Fitting a minibinder to a basic site on a DUF1819 family protein

How does a small protein hold on to a surface crowded with arginine and lysine? Those side chains are positive, flexible and well hydrated, so a partner must repay the cost of ordering them and displacing their water. That was the problem posed by our target, a DUF1819 family protein from Lacticaseibacillus.

Target sequence: MAQGEETSTSTQLLETPAMLSQHATDLLISLMYADRLGSQASGSKKRLSFRGGRQFFEDFGQLAGIGSRTIMKRARLELQVSGALLADRHRTHKHYQLANDPWTLFKQYNGLMTSPILATRTYTADEFEQLLKISGDFSENFPLEAAGTVLIKAAIFGSNQPLIYAVSQAAYDRLLKAELTLKIANSKHRVDDSRAVIIQTWSVDPATVSRRLHGGISTPQADPIHLYLSLLTTDSIKAQTEAAQLVETILH

Starting minibinder, 64 residues: MVKILSAQINYDEDGDLDFVSFIDENGESSEADAEDAENPEMIQKIKDLADSGRFNELKDFLRS

This is the structural model for those sequences.
Amino acid sequence: MAQGEETSTSTQLLETPAMLSQHATDLLISLMYADRLGSQASGSKKRLSFRGGRQFFEDFGQLAGIGSRTIMKRARLELQVSGALLADRHRTHKHYQLANDPWTLFKQYNGLMTSPILATRTYTADEFEQLLKISGDFSENFPLEAAGTVLIKAAIFGSNQPLIYAVSQAAYDRLLKAELTLKIANSKHRVDDSRAVIIQTWSVDPATVSRRLHGGISTPQADPIHLYLSLLTTDSIKAQTEAAQLVETILH
Amino acid sequence: MVKILSAQINYDEDGDLDFVSFIDENGESSEADAEDAENPEMIQKIKDLADSGRFNELKDFLRS
């Protein structure tokens, strides 16, 4: 006859689902896109098998923004503990697969995913135009990457400002250098703030993820899942709903 | 079957098994993942095979 004391044991067993770390989130998204693209290419409903170990890191490290095999191992283990990733246990289980199709996994796990936003910087429209001009003098190295990852739906729909762009950490570091140059040149001027432009630094390179999703073709649109997560902190239910619809379209 | 002359167990930053490097009689290197050897018996088997010089068996075990 177990009383009270067994309640505390049961409470421990009824744990609140743990949030996925940034790396585990970005890894899961990368695997979901790979499985979806593999399913489209083959016409097969079978889950894509991912080779483990060094190959897993080589295949997904860049996409997930993971720079070491140790960090990849930790992220992979998080996904296994969460139930999103299964090991194919043929002897030393050198292969992994998603526990469900990508759309079902999105529905199950999106609430545990971490937003890709690492940092945010706000510019007036005039400041941003100046940054593009400075970067445009070195254009092939900066403006394309900075401009090619915009959150298109949030910026296009209606009168709401500001415009929002996503960039990699590397692209952001280059923009920050240009910003310091701009501040030196304009240190005595007040800039009109009526039209703001927001640059978000993401945990992944949004251009690389988008390009992989579109068969290697550069596109100025962020991938739907990272876009959706980036919008969860906003007050715009309309933008969140539209981004969720884009996710369903790509995954379902 | 090519004879494997040496094996080196490599550990990650957390001290967990990562992979085993092999050098064969022709001087060619290869490796096999070990990071998924999660249970103590499998880990000990890997170490025992390496310590006893049973390198071809170790490689077959890890690549099976």

Every structure and outcome here was computed, and none was measured in the lab.

At the start, acidic binder residues faced the target's helical Arg54, Arg69, Lys73, Arg74 and Arg76, while the binder's C-terminus met the target loop carrying Arg91 and Thr92. Each step mutated the current lead, meaning the best binder design so far.

1. Against the starting design, Asp18→Glu with Asp33→Glu was predicted to give a poorer binder. These aspartates, on the second and third strands, had formed salt bridges with the target's Arg69. The variant could not be placed reliably. Charge was conserved, so extra length was the likely problem, though neither mutation could be singled out.

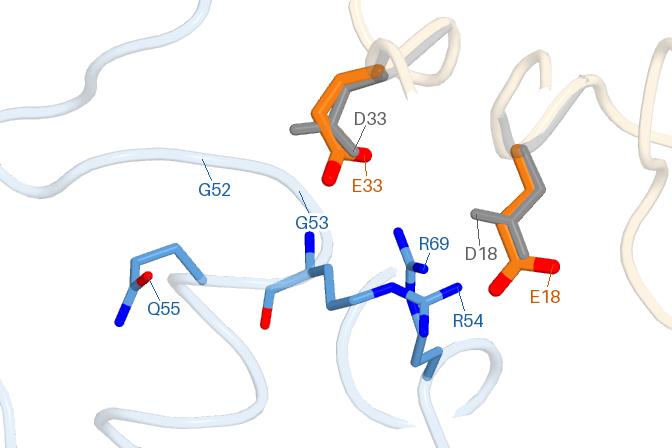
Asp18→Glu and Asp33→Glu on the earlier pose near target Arg54 and Arg69, with old side chains gray, new ones orange and target residues blue. In every panel, a dashed line is a polar contact in that particular model; the text goes by what most predictions agree on, which may be fewer bonds.

2. Asp33→Ala was worth a look, because it impaired predicted binding. Besides pairing with the target's Arg69, this aspartate had rested against target Gly53 and hydrogen-bonded to the backbone of target Arg54. A methyl group can make neither polar interaction, which may explain why no dependable complex emerged.

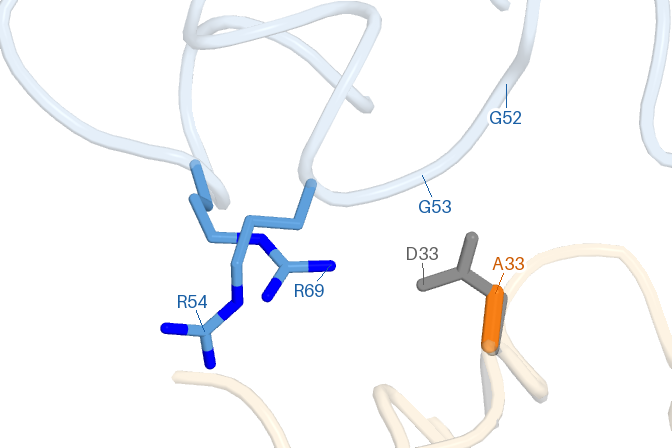
Asp33→Ala on the earlier pose, beside target Gly53, Arg54 and Arg69.

3. For Asp36→Ile, the computed consequence for complex formation was a loss. This loop aspartate had lain against the target's His93 and hydrogen-bonded to its Tyr96. The variant's placement was uncertain, but a branched hydrocarbon presumably suited that polar spot poorly.

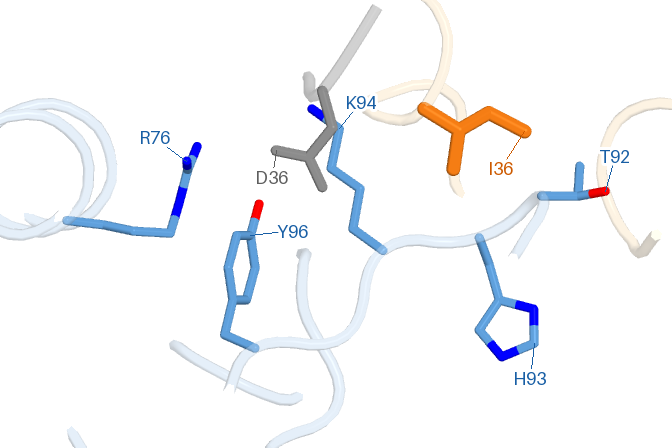
Asp36→Ile with target His93, Lys94 and Tyr96.

4. With Glu35→Asp, the modelled complex seemed more loosely bound. From its loop, the glutamate had reached both the backbone of target Gly53 and the charge of target Arg76. No clear binding mode remained, perhaps because aspartate was too short to span them.

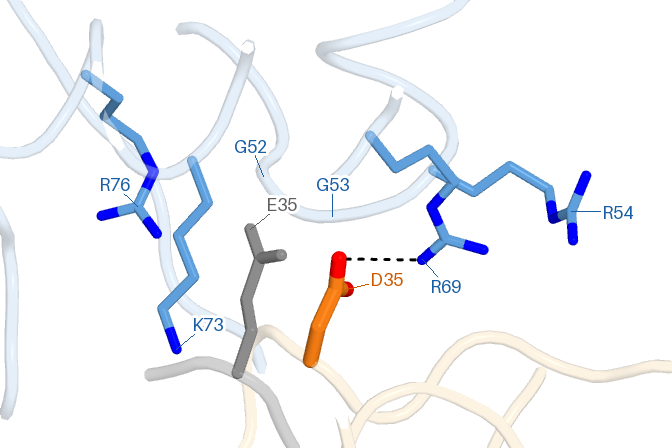
Glu35→Asp among target Gly53, Arg69 and Arg76.

5. Against the current lead, Asp33→His was predicted to weaken binding. The model found no convincing arrangement for this variant either. Since both small alanine and bulky histidine fell short, the position probably needed its carboxylate for the target's Arg69 and Arg54 backbone.

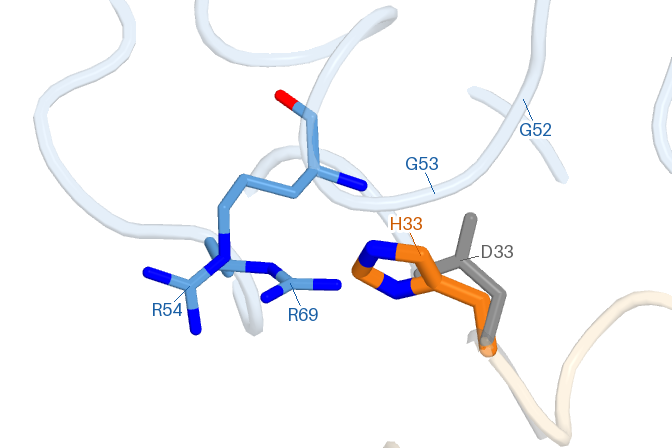
Asp33→His on the earlier pose, near target Gly53, Arg54 and Arg69.

6. Asn39→Glu with Ser64→Asp deserved a look, because it greatly improved predicted binding. Loop residue Asn39 had lacked a steady partner, whereas glutamate formed salt bridges with the target's strand residues Arg89 and Lys94. At the binder's tail, position 64 traded contact with target Arg91 for a salt bridge to target Arg51. The binder's Glu38 also gained target Arg76, and its Met42 settled against target Arg89, though its Leu62 lost a backbone hydrogen bond to target Thr92. Broader charge pairing plausibly helped, but the credit could not be divided. Both mutations were carried forward.

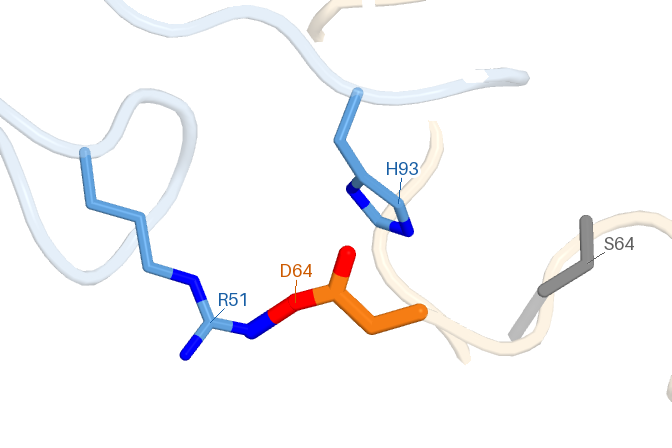
Ser64→Asp near target Arg51 and His93, with the old binder laid onto the new pose.

7. For Arg63→Glu, the computed result was essentially no difference, and the lead kept arginine. This tail residue had hydrogen-bonded to target Arg91 through its backbone, while glutamate only grazed target His93. The binder's Asp60 and Phe61 also let go of that arginine. A more suitable charge may have offset the lost bonds.

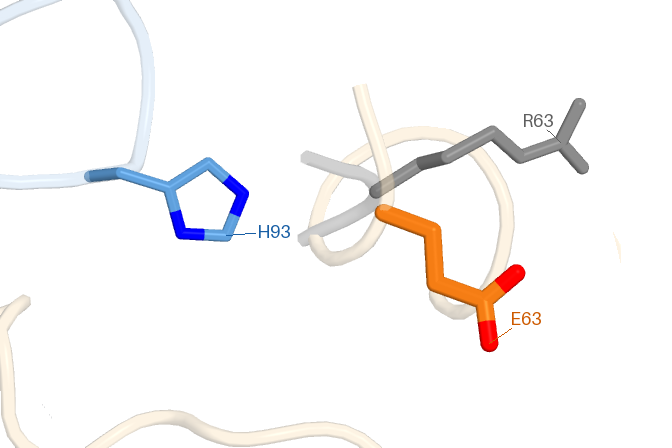
Arg63→Glu beside target His93.

8. With Glu39→Asp, the predicted complex seemed looser. The shorter acid kept its salt bridge to target Arg89, but no longer lay along that side chain or reached target Lys94. In this lead, reach apparently mattered as well as charge.

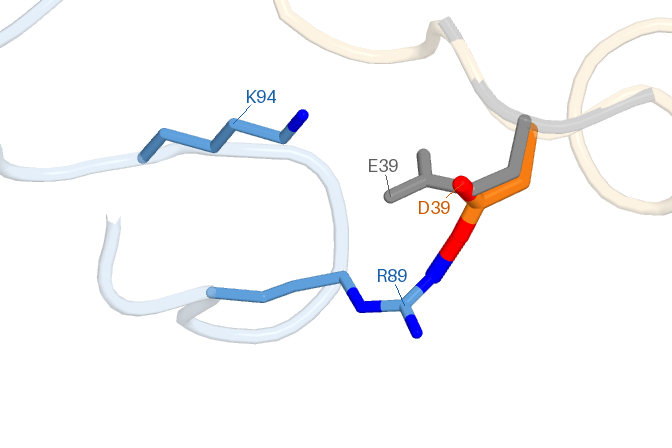
Glu39→Asp with target Arg89 and Lys94.

9. Against the current lead, Glu38→Phe was predicted to give a far poorer binder. The loop glutamate had paired with the target's Arg76 and Lys94, and the variant had no trustworthy placement. An uncharged ring probably left those positive groups without a good partner.

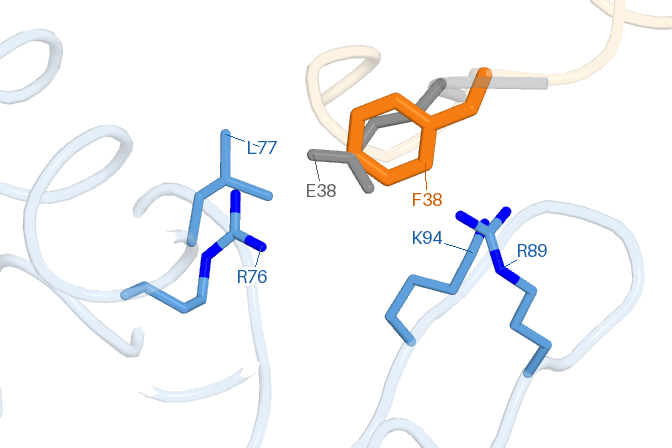
Glu38→Phe among target Arg76, Leu77, Arg89 and Lys94.

10. Asp14→Tyr merited attention, because it reduced modelled binding. This loop aspartate had formed salt bridges with the target's Lys73 and Arg74. Tyrosine leaned on target Thr70 and Arg74 and hydrogen-bonded to the latter, while the binder's Glu39 lost target Lys94. The added packing seemed a poor substitute for charge.

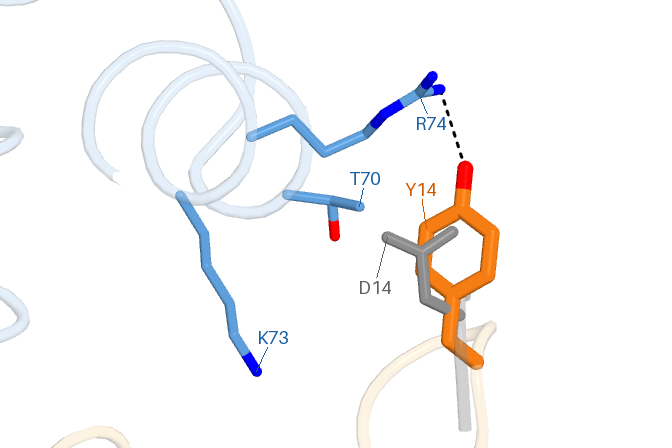
Asp14→Tyr beside target Thr70, Lys73 and Arg74.

11. For Asp12→Thr, the predicted consequence was a large loss. In the same loop, a salt bridge to target Lys73 gave way to a faint brush with target Thr70. The binder's Asp14, Asp33 and Glu35 also lost bridges to target Lys73, Arg69 and Arg76, respectively, although its Glu38 picked up that lysine. Asp12 may therefore have helped align the binder's wider network.

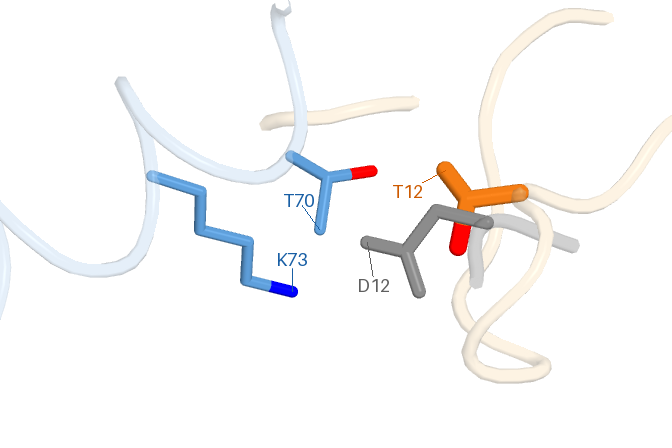
Asp12→Thr with target Thr70 and Lys73.

12. With Glu39→His and Met42→Gln, the computed complex seemed much more loosely bound. The glutamate had paired with target Arg89 and Lys94, and the methionine, on the first helix, had nestled against target Arg89 and Thr92. The new geometry was unresolved, so lost charge, lost nonpolar contact or both could have been responsible.

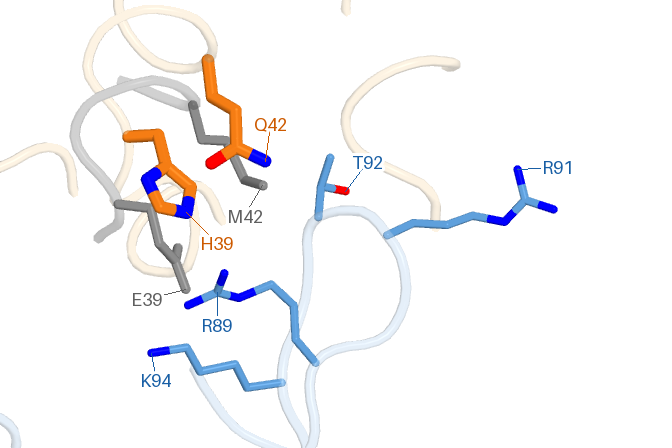
Glu39→His and Met42→Gln near target Arg89, Thr92 and Lys94.

13. Against the current lead, Leu62→Asn was expected to bind far less well. This second-helix leucine had sat against target Thr92, with its backbone hydrogen-bonded to target His93. No reliable complex was obtained. Asparagine offers the same backbone, so the nonpolar side chain probably mattered, either for contact or for holding the helix in place.

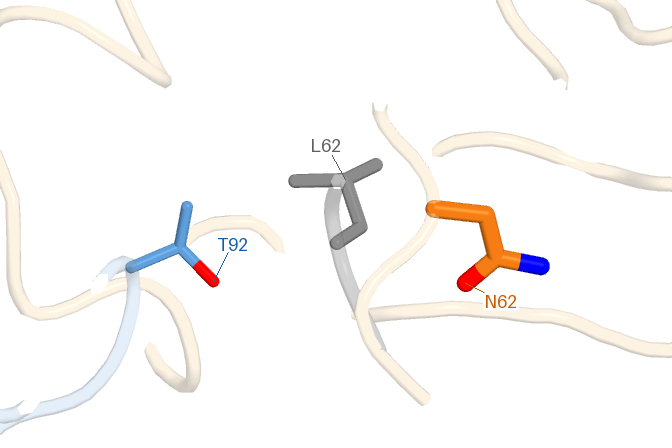
Leu62→Asn on the earlier pose, beside target Thr92.

14. Asp16→Gln was worth examining, because it impaired predicted binding. The loop aspartate had formed a salt bridge with target Lys73, which neutral glutamine scarcely reached. The binder's Asp14 lost that lysine too, and its Glu35 lost target Arg76, suggesting that these acids worked as a group.

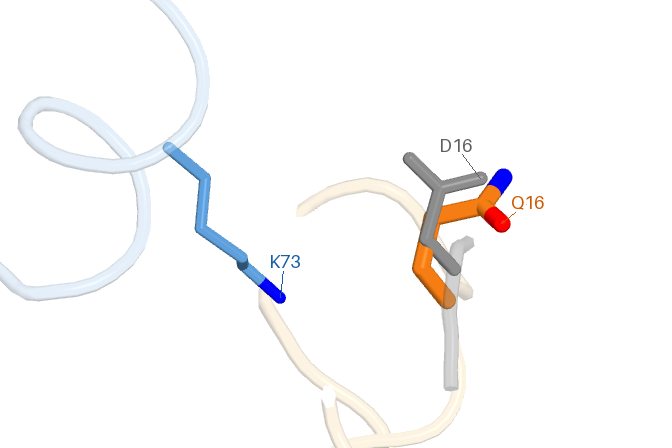
Asp16→Gln with target Lys73.

15. For Glu38→Asp, the computed consequence was a large gain. The shorter acid kept target Lys94 but switched from target Arg76 to Arg89. Next door, the binder's Ala37 came against target Thr92 and made a backbone-to-backbone hydrogen bond with it, while the binder's Glu39 released target Lys94. Shortening the side chain may have let the loop sit closer. This variant became the current lead.

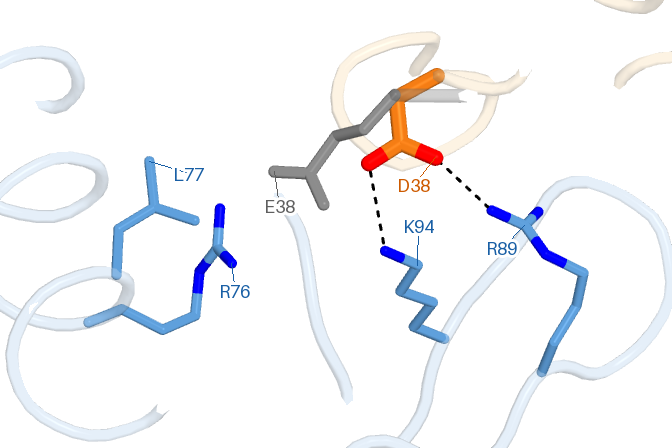
Glu38→Asp among target Arg76, Arg89 and Lys94.

16. With Met42→Asp and Arg63→Glu, the modelled complex seemed less tightly bound. Position 42 exchanged packing against target Arg89 and Thr92 for a salt bridge to that arginine, which the binder's Glu41 also gained and its Asp38 lost. Position 63 again gave up its backbone bond to target Arg91. Arg63→Glu alone had been neutral in an earlier lead, so losing methionine was the likelier cause, though it was not tested separately. Neither mutation was kept.

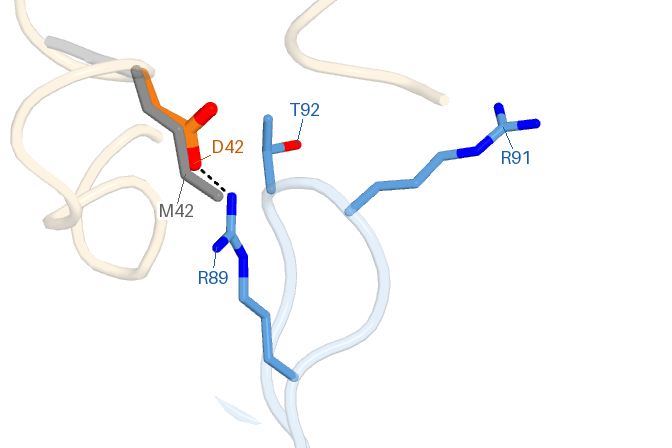
Met42→Asp near target Arg89, Arg91 and Thr92.

The best design overall came from step 15. It carried Glu38→Asp, Asn39→Glu and Ser64→Asp, had a confidently modelled interface, and was predicted to bind far better than the start.

Final sequence: MVKILSAQINYDEDGDLDFVSFIDENGESSEADAEDADEPEMIQKIKDLADSGRFNELKDFLRD

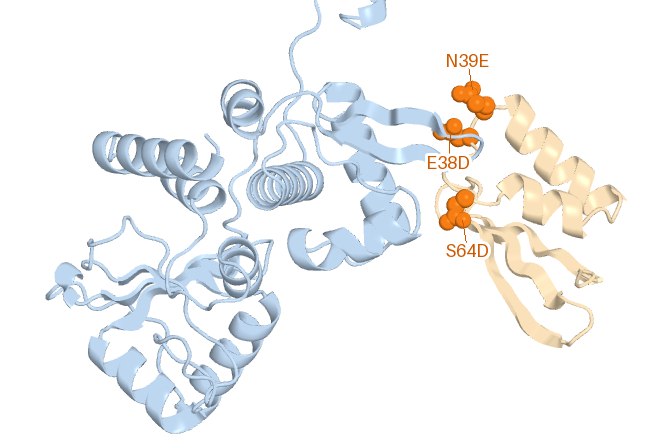
The whole final complex, with the target pale blue, the binder pale orange, and the side chains of binder Asp38, Glu39 and Asp64 as orange spheres.

So what did this target want? The predictions favored carboxylates of particular lengths. On the helical side, those were binder Asp12, Asp14 and Asp16 around target Lys73, binder Asp18 and Asp33 at target Arg69, and the longer Glu35 reaching target Arg76. Along the strands, they favored binder Asp36 by target Tyr96 and a short Asp38 between target Arg89 and Lys94. Binder Glu39 and Asp64 were favored as a pair, although only Asp64 kept a steady contact in the final complex.

Around the target's Arg91 to His93, the favored design made backbone hydrogen bonds from binder Ala37 and residues 60 to 63, and kept nonpolar Met42 and Leu62. The predictions argued against neutralizing the paired acids, making those nonpolar positions polar, or treating aspartate and glutamate as interchangeable. Even on so positive a surface, extra negative charge was not enough by itself.